Designing a nanobody against Cas2

This site on Cas2, a CRISPR-associated protein from Pseudomonadota, poses a problem of mixed chemistry. A helix bearing both acidic and basic side chains runs into a tyrosine-rich strand, so a binder must accommodate charges, aromatic rings and exposed backbone within a small area.

Target sequence: MANYIVAYDLHTPGQDYKSLREAFEAYGYYYKPLRSTWLIKTTQSSEQIRNNLMRVLDSNDKLIVLKLSGEAAWTNGFDNDWLQGFLNSP

Starting nanobody: QVQLVESGGGSVQAGGSLRLSCAASGRTFSTLRMAWFRQAPGKERENVAVIFSESGRAYYAESVKGRFTISRDNAKNTVYLQMNSLKPEDTAVYYCAAPEPYDDDDDNVPSTYYWGQGTQVTVSS

The predicted pose of the binder on its target:
């Protein structure tokens, strides 16, 4: 399993994002710490994650998937215990 | 308060089939997505399948696609995992899981689950 950060910029505000949220939640290990950013844990590659999420995006939407190295830092306002557990998993 | 009770585990030879059931009780669970996870000895608990209540869509781990089927009976508040073509690698404790309730519009919500007690599946060669 590997950890990923996924960020996006949706072109048309007010679109129904239920399908996108569902696609992220289907990974089973997830956290939405910011408005357009998710953390997920999966056996999929960055390319597989991108292809999967593109199925529910419009052609004008932007999305990036980055594999995490394990080093991280954050300000107050996040779920510390969850983030520490997530990042301490191989 | 939510309770999840798995059943249907057991021992089977490779190539065989089992059907797991998970009865959910508690009002907040009947409309939420349900999932199956499994944990083999010495391994992390992994997501096997998930079914969404609203869309009815099901998602599967690559290792079980085409062999396992998750389904839902809303009248019985029960989720099933049909496991076909079982392999020794499928040997694990299988857990029914449901997310803790939260408003889907909320940000900053990590995955957190209620878990059943688990049911053992053993697949022998």
């Amino acid at each position: 399993m590997a950890n990923y950060i996924v960020a996006y910029d949706l072109h048309t505000p007010g679109q129904d994002y239920k399908s996108l949220r569902e696609a992220f939640e289907a990974y089973g290990y997830y956290y939405k710490p910011l408005r357009s950013t998710w953390l997920i844990k999966t056996t999929q590659s960055s390319e597989q994650i991108r292809n999967n999420l593109m199925r529910v995006l419009d052609s004008n939407d932007k999305l990036i998937v980055l594999k995490l190295s394990g080093e991280a830092a954050w300000t107050n306002g996040f779920d510390n215990d969850w983030l520490q557990g997530f990042l301490n998993s191989p | 308060q939510v309770q999840l009770v798995e059943s249907g585990g057991g021992s089977v030879q490779a190539g065989g089939s089992l059907r797991l059931s998970c009865a959910a009780s508690g009002r907040t669970f009947s409309t939420l997505r349900m999932a199956w996870f499994r944990q083999a000895p010495g391994k992390e608990r992994e997501n096997v399948a998930v079914i969404f209540s609203e869309s009815g869509r099901a998602y599967y781990a690559e290792s079980v696609k085409g062999r396992f089927t998750i389904s839902r009976d809303n009248a019985k508040n029960t989720v099933y995992l049909q496991m076909n073509s079982l392999k020794p690698e499928d040997t694990a404790v299988y857990y029914c899981a449901a997310p803790e309730p939260y408003d889907d519009d909320d940000d900053n919500v990590p995955s957190t689950y209620y878990w059943g007690q688990g049911t053992q599946v053993t697949v022998s060669s």

Residues are numbered sequentially along each chain, not by an antibody scheme. Every complex described here is a computed model, and every outcome is a prediction rather than a measurement. Each candidate carries substitutions in the binder and is compared with the template, the best design up to that point.

1. V50Y places an aromatic ring in CDR2, where the valine rests against A26 of the target helix. The modelled interface deteriorates sharply. No reliable binding arrangement emerges, perhaps because the space opposite the alanine is too tight for tyrosine.

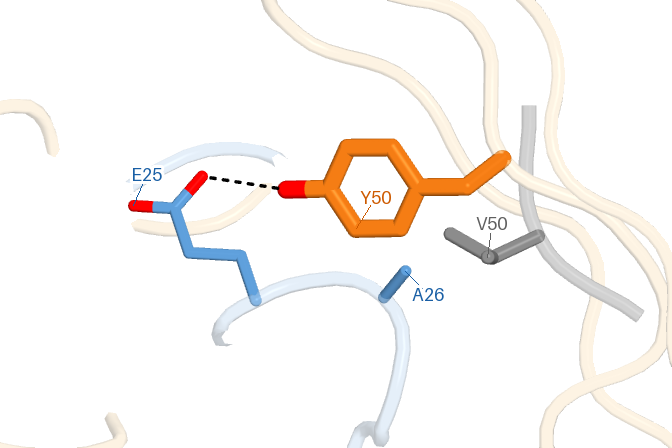
V50Y beside target E25 and A26, with the old side chain gray, the new one orange and target residues blue. These views use one predicted model apiece and draw its polar contacts as dashes; only those that persist from model to model count as bonds in the text.

2. Y59I replaces another CDR2 residue that lies against target A26. Here the modelled interface deteriorates greatly, leaving the binder's position uncertain. A short, branched side chain probably cannot cover the helix as the tyrosine ring does.

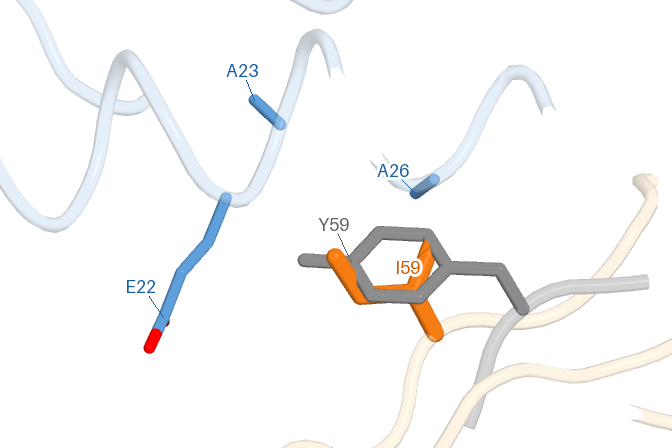
Y59I with target E22, A23 and A26.

3. R33I/Y113F alters two loops. In CDR1, R33 forms a salt bridge with target E25 and a hydrogen bond with target Y30; in CDR3, Y113 touches target G28 and hydrogen-bonds to its backbone. The pair brings a large deterioration in the modelled interface, with no dependable pose. Both substitutions remove polar groups, but their effects cannot be separated.

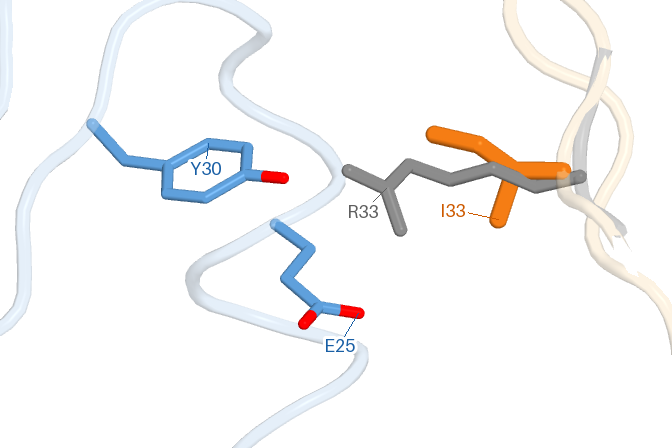
R33I laid onto the template's pose, with target E25 and Y30.

4. V50R puts a long, positive side chain in place of the valine touching target A26. The modelled interface deteriorates severely, and the binder finds no convincing placement. Although acidic target E25 is nearby, arginine, like tyrosine, may simply need too much room.

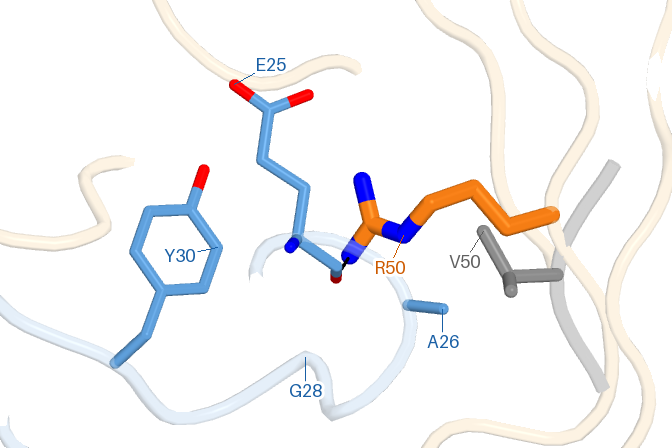
V50R with target E25, A26, G28 and Y30.

5. V50L/R57Y slightly enlarges that same valine and replaces the CDR2 arginine that forms a salt bridge with target E22. Again the modelled interface deteriorates by a wide margin. With no trustworthy pose to inspect, crowding at 50, the lost charge pair or both could be responsible.

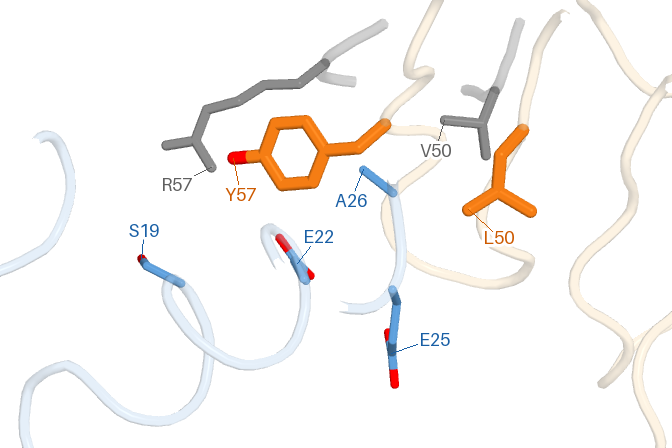
V50L/R57Y with target S19, E22, E25 and A26.

6. P99K changes a CDR3 proline that has no consistent contact with the target. The modelled interface improves, and this candidate becomes the template. The lysine lies against target Y30, so the gain plausibly comes from its long hydrocarbon stem reaching a ring that proline does not.

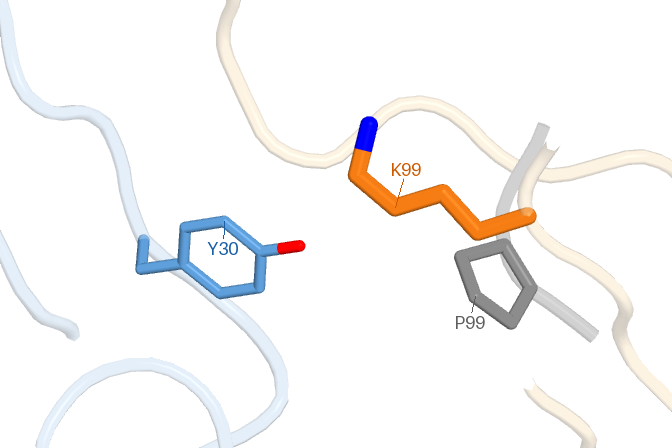
P99K with target Y30.

7. F52L shrinks the CDR2 side chain that spans target E22, E25 and A26. A steep deterioration of the modelled interface follows, and no pose can be assigned with confidence. Leucine is still hydrophobic, which suggests that the breadth and flatness of the ring matter.

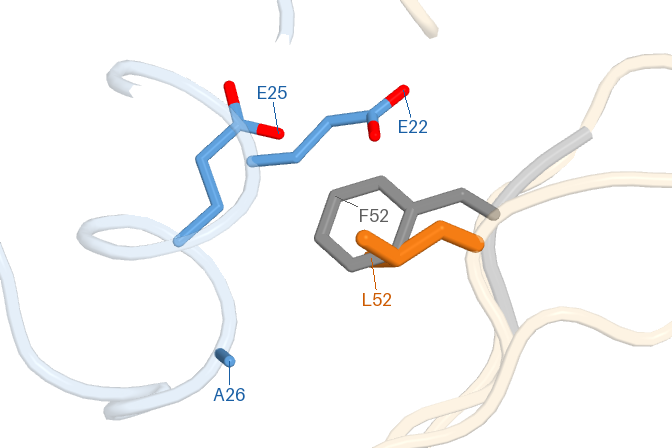
F52L with target E22, E25 and A26.

8. S55D/R57H changes two CDR2 partners of target E22: the serine hydrogen-bonds to it and the arginine pairs with its charge. The modelled interface deteriorates heavily. D55 gains a salt bridge with target K18 but sits close to the like charge of E22, to which H57 offers only a hydrogen bond. Binder Y59 loses a hydrogen bond it makes to E22 in the template, and framework residues F37 and R45 let go of target Y29. Despite some new CDR3 contacts, the more negative surroundings of E22 are a likely cost.

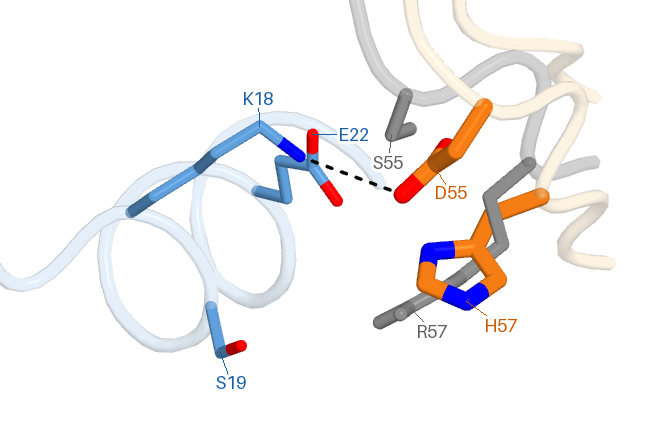
S55D/R57H with target K18, S19 and E22.

9. N108E/S111M changes CDR3 along the target strand. N108 hydrogen-bonds to target Y31 and the backbone of G77, while S111 hydrogen-bonds to the backbone of target Y30 and, through its own backbone, to W82. The modelled interface deteriorates drastically, with no credible pose. Either longer side chain could disturb this close network.

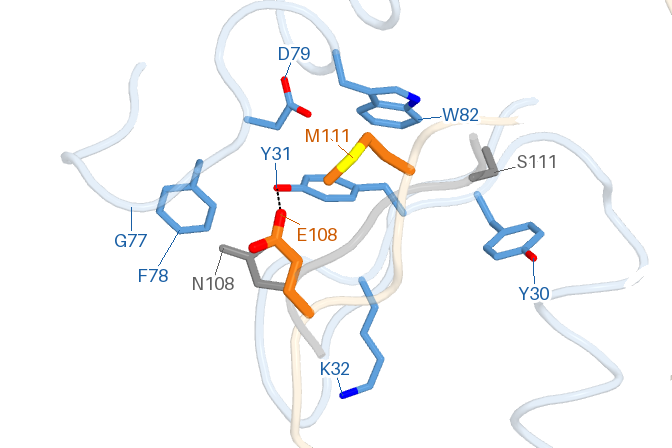
N108E/S111M with target Y30, Y31, K32, G77, D79 and W82.

10. S111L changes only the serine that bonds to target Y30 and W82. The deterioration in the modelled interface is large, and the binder's placement is unresolved. Leucine has no hydroxyl, and its bulk may hold the two backbones apart.

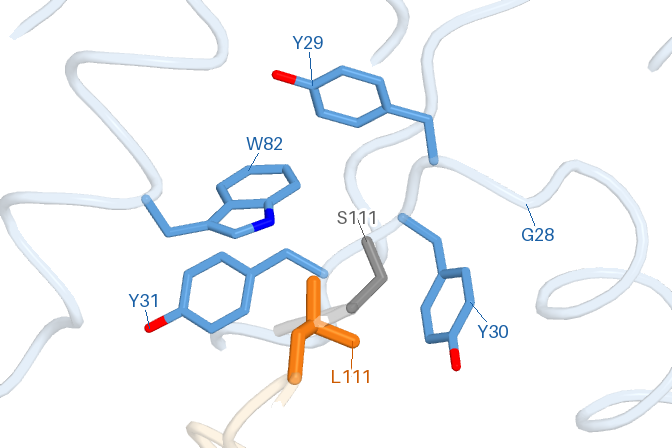
S111L with target Y29, Y30, Y31 and W82.

11. S111Q gives the same serine position a longer side chain that remains polar. The modelled interface deteriorates, plainly but less than with leucine. Q111 touches target Y30 and W82 without recreating the serine's hydrogen bonds. Contacts shift elsewhere too: binder D104 gains a salt bridge with target R21, while binder R33 loses its hydrogen bond to Y30. Polarity alone appears insufficient, and small size probably counts as well.

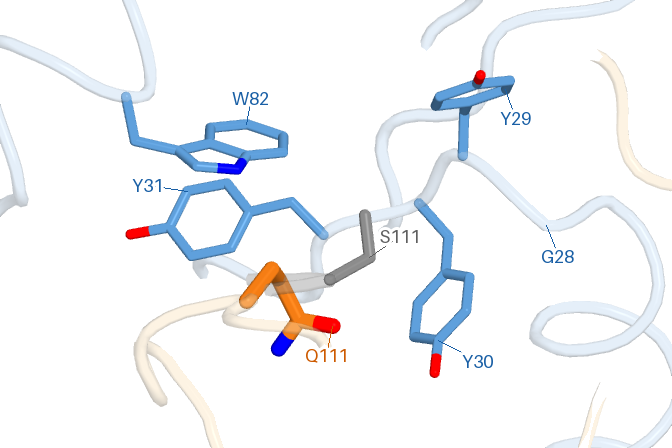
S111Q with target Y29, Y30, Y31 and W82.

12. F52D/R57K replaces the ring spanning target E22, E25 and A26, along with the arginine paired with E22. The modelled interface deteriorates markedly and yields no reliable pose. Lysine keeps the positive charge, whereas aspartate brings a negative one toward the glutamates. That makes F52D the likelier cause, though it is not tested alone.

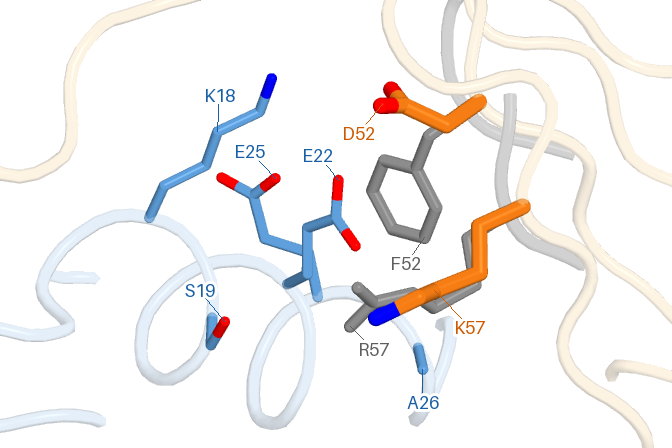
F52D/R57K laid onto the template's pose, with target K18, E22, E25 and A26.

13. D106W installs a large aromatic at a CDR3 position that only grazes target K32. The modelled interface deteriorates greatly. The tryptophan finds no lasting partner on the target, and the contacts do not explain so large a loss.

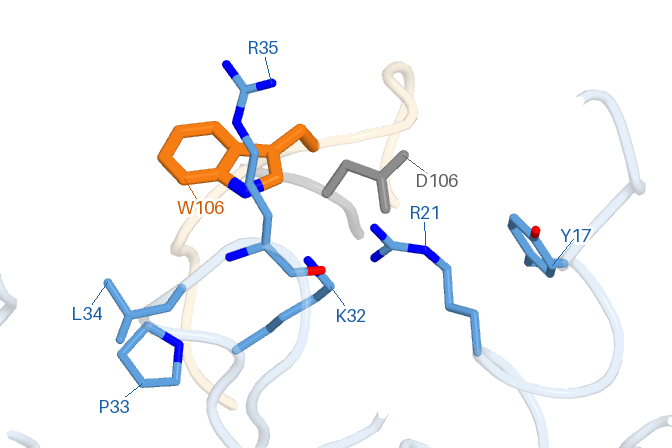
D106W with target R21, K32, P33, L34 and R35.

14. Y59L/S111M removes the tyrosine that touches target A26 and hydrogen-bonds to E22, together with the serine bonded to target Y30 and W82. Once more the modelled interface deteriorates sharply, without a well-defined pose. Both positions have fared poorly under single substitutions, so both may contribute.

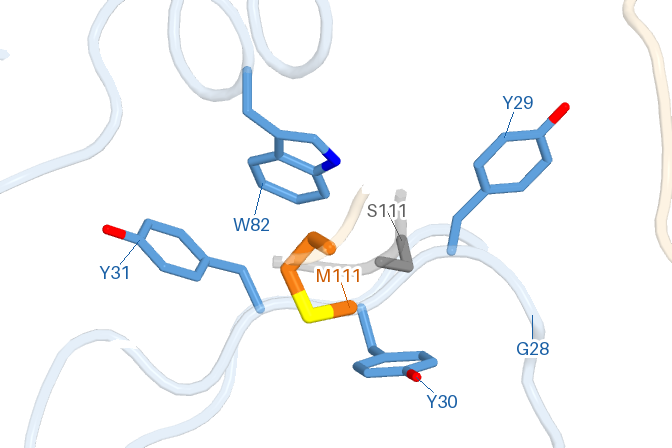
S111M laid onto the template's pose, with target Y29, Y30, Y31 and W82.

15. F52I/Y59Q replaces both CDR2 rings that lie over the target helix around E22 and A26. The result is a severe deterioration of the modelled interface and an uncertain binding position. This fits a need for aromatic coverage, without showing which ring matters more.

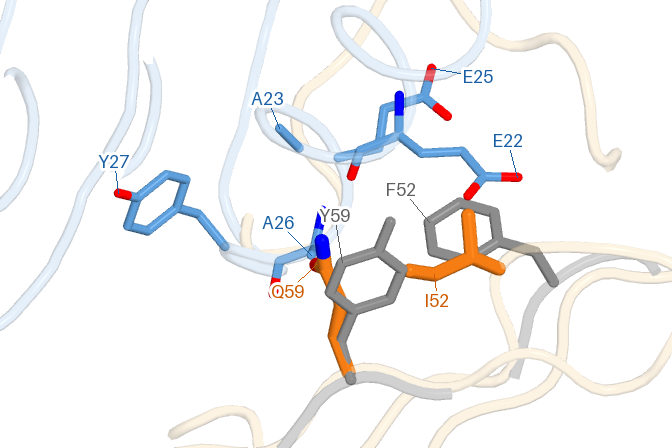
F52I/Y59Q laid onto the template's pose, with target E22, A23, E25 and A26.

16. R33D/Y102H reverses the charge of the arginine bonded to target E25 and Y30, and changes a CDR3 tyrosine that has no stable target contact in the template. The modelled interface improves, making this candidate the new template. D33 sits near the like charge of E25, but binder K99 now takes over the salt bridge to E25 and the hydrogen bond to Y30. H102 hydrogen-bonds to E25, leans on Y30 and bonds to target R21 through its backbone; binder D104 also forms a salt bridge with R21. Removing the arginine may free K99 to take its place, although this candidate cannot divide credit between the substitutions.

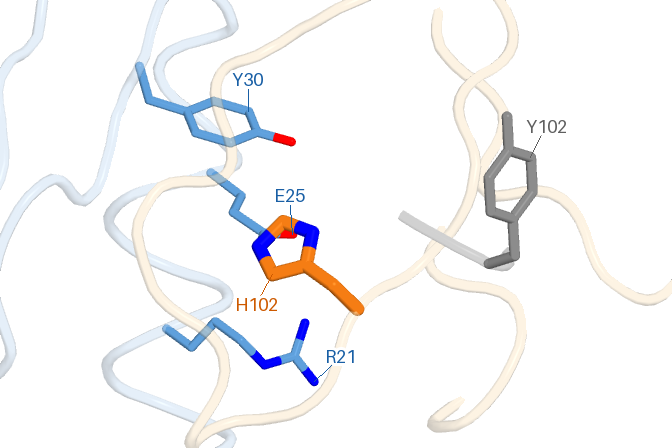
Y102H with target R21, E25 and Y30, the previous binder laid onto the new pose.

17. H102Y restores tyrosine in place of the histidine that contacts target R21, E25 and Y30. The modelled interface holds about level, so the template stays. Y102 keeps only the backbone hydrogen bond to R21. The histidine's side-chain contacts therefore seem dispensable, which points to R33D, in the presence of K99, as the main source of the previous gain.

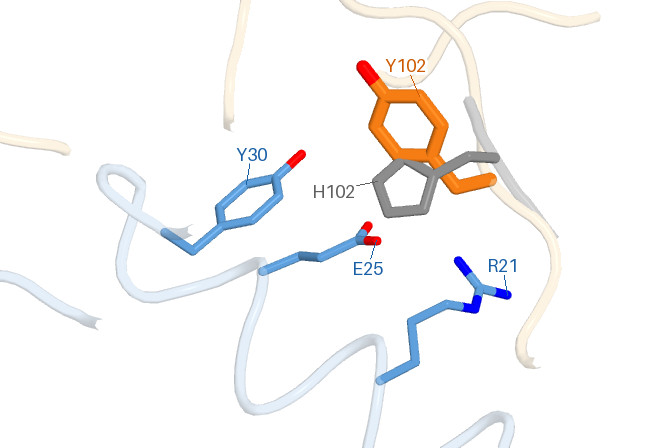
H102Y with target R21, E25 and Y30.

The best design overall is candidate 16, carrying R33D/P99K/Y102H. Its modelled interface improves greatly on the starting one, though the prediction is only moderately confident.

Final nanobody: QVQLVESGGGSVQAGGSLRLSCAASGRTFSTLDMAWFRQAPGKERENVAVIFSESGRAYYAESVKGRFTISRDNAKNTVYLQMNSLKPEDTAVYYCAAKEPHDDDDDNVPSTYYWGQGTQVTVSS

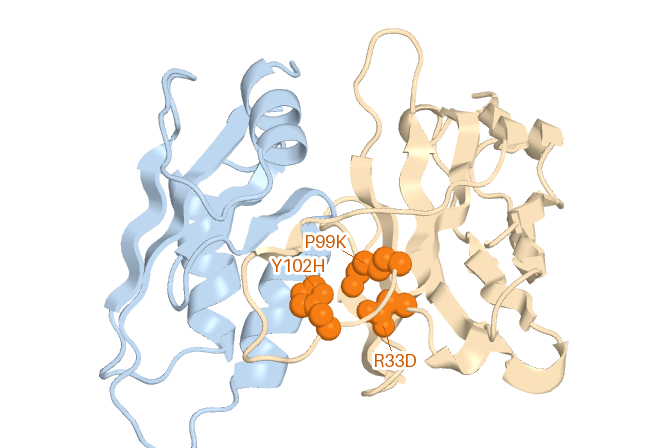
The final complex, with the target pale blue, the binder pale orange and side chains that differ from the start as orange spheres.

Along the target helix, the predictions favor a compact valine at binder position 50, opposite A26, and aromatic rings at 52 and 59. Target E22 appears best served by hydrogen-bonding S55 and Y59 together with positive R57. At target E25 and Y30, the favored partner is a lysine at binder position 99, with aspartate rather than arginine at 33; position 102 accepts histidine or tyrosine.

Along the target strand, the predictions favor a small hydrogen-bonding serine at binder position 111. Binder N108, P110 and Y113 also line this region, but none is tested alone. The changes to avoid are greater bulk at 50 or 111, loss of the ring at 52 or 59, tryptophan at 106 and, less certainly, a more negative environment around target E22.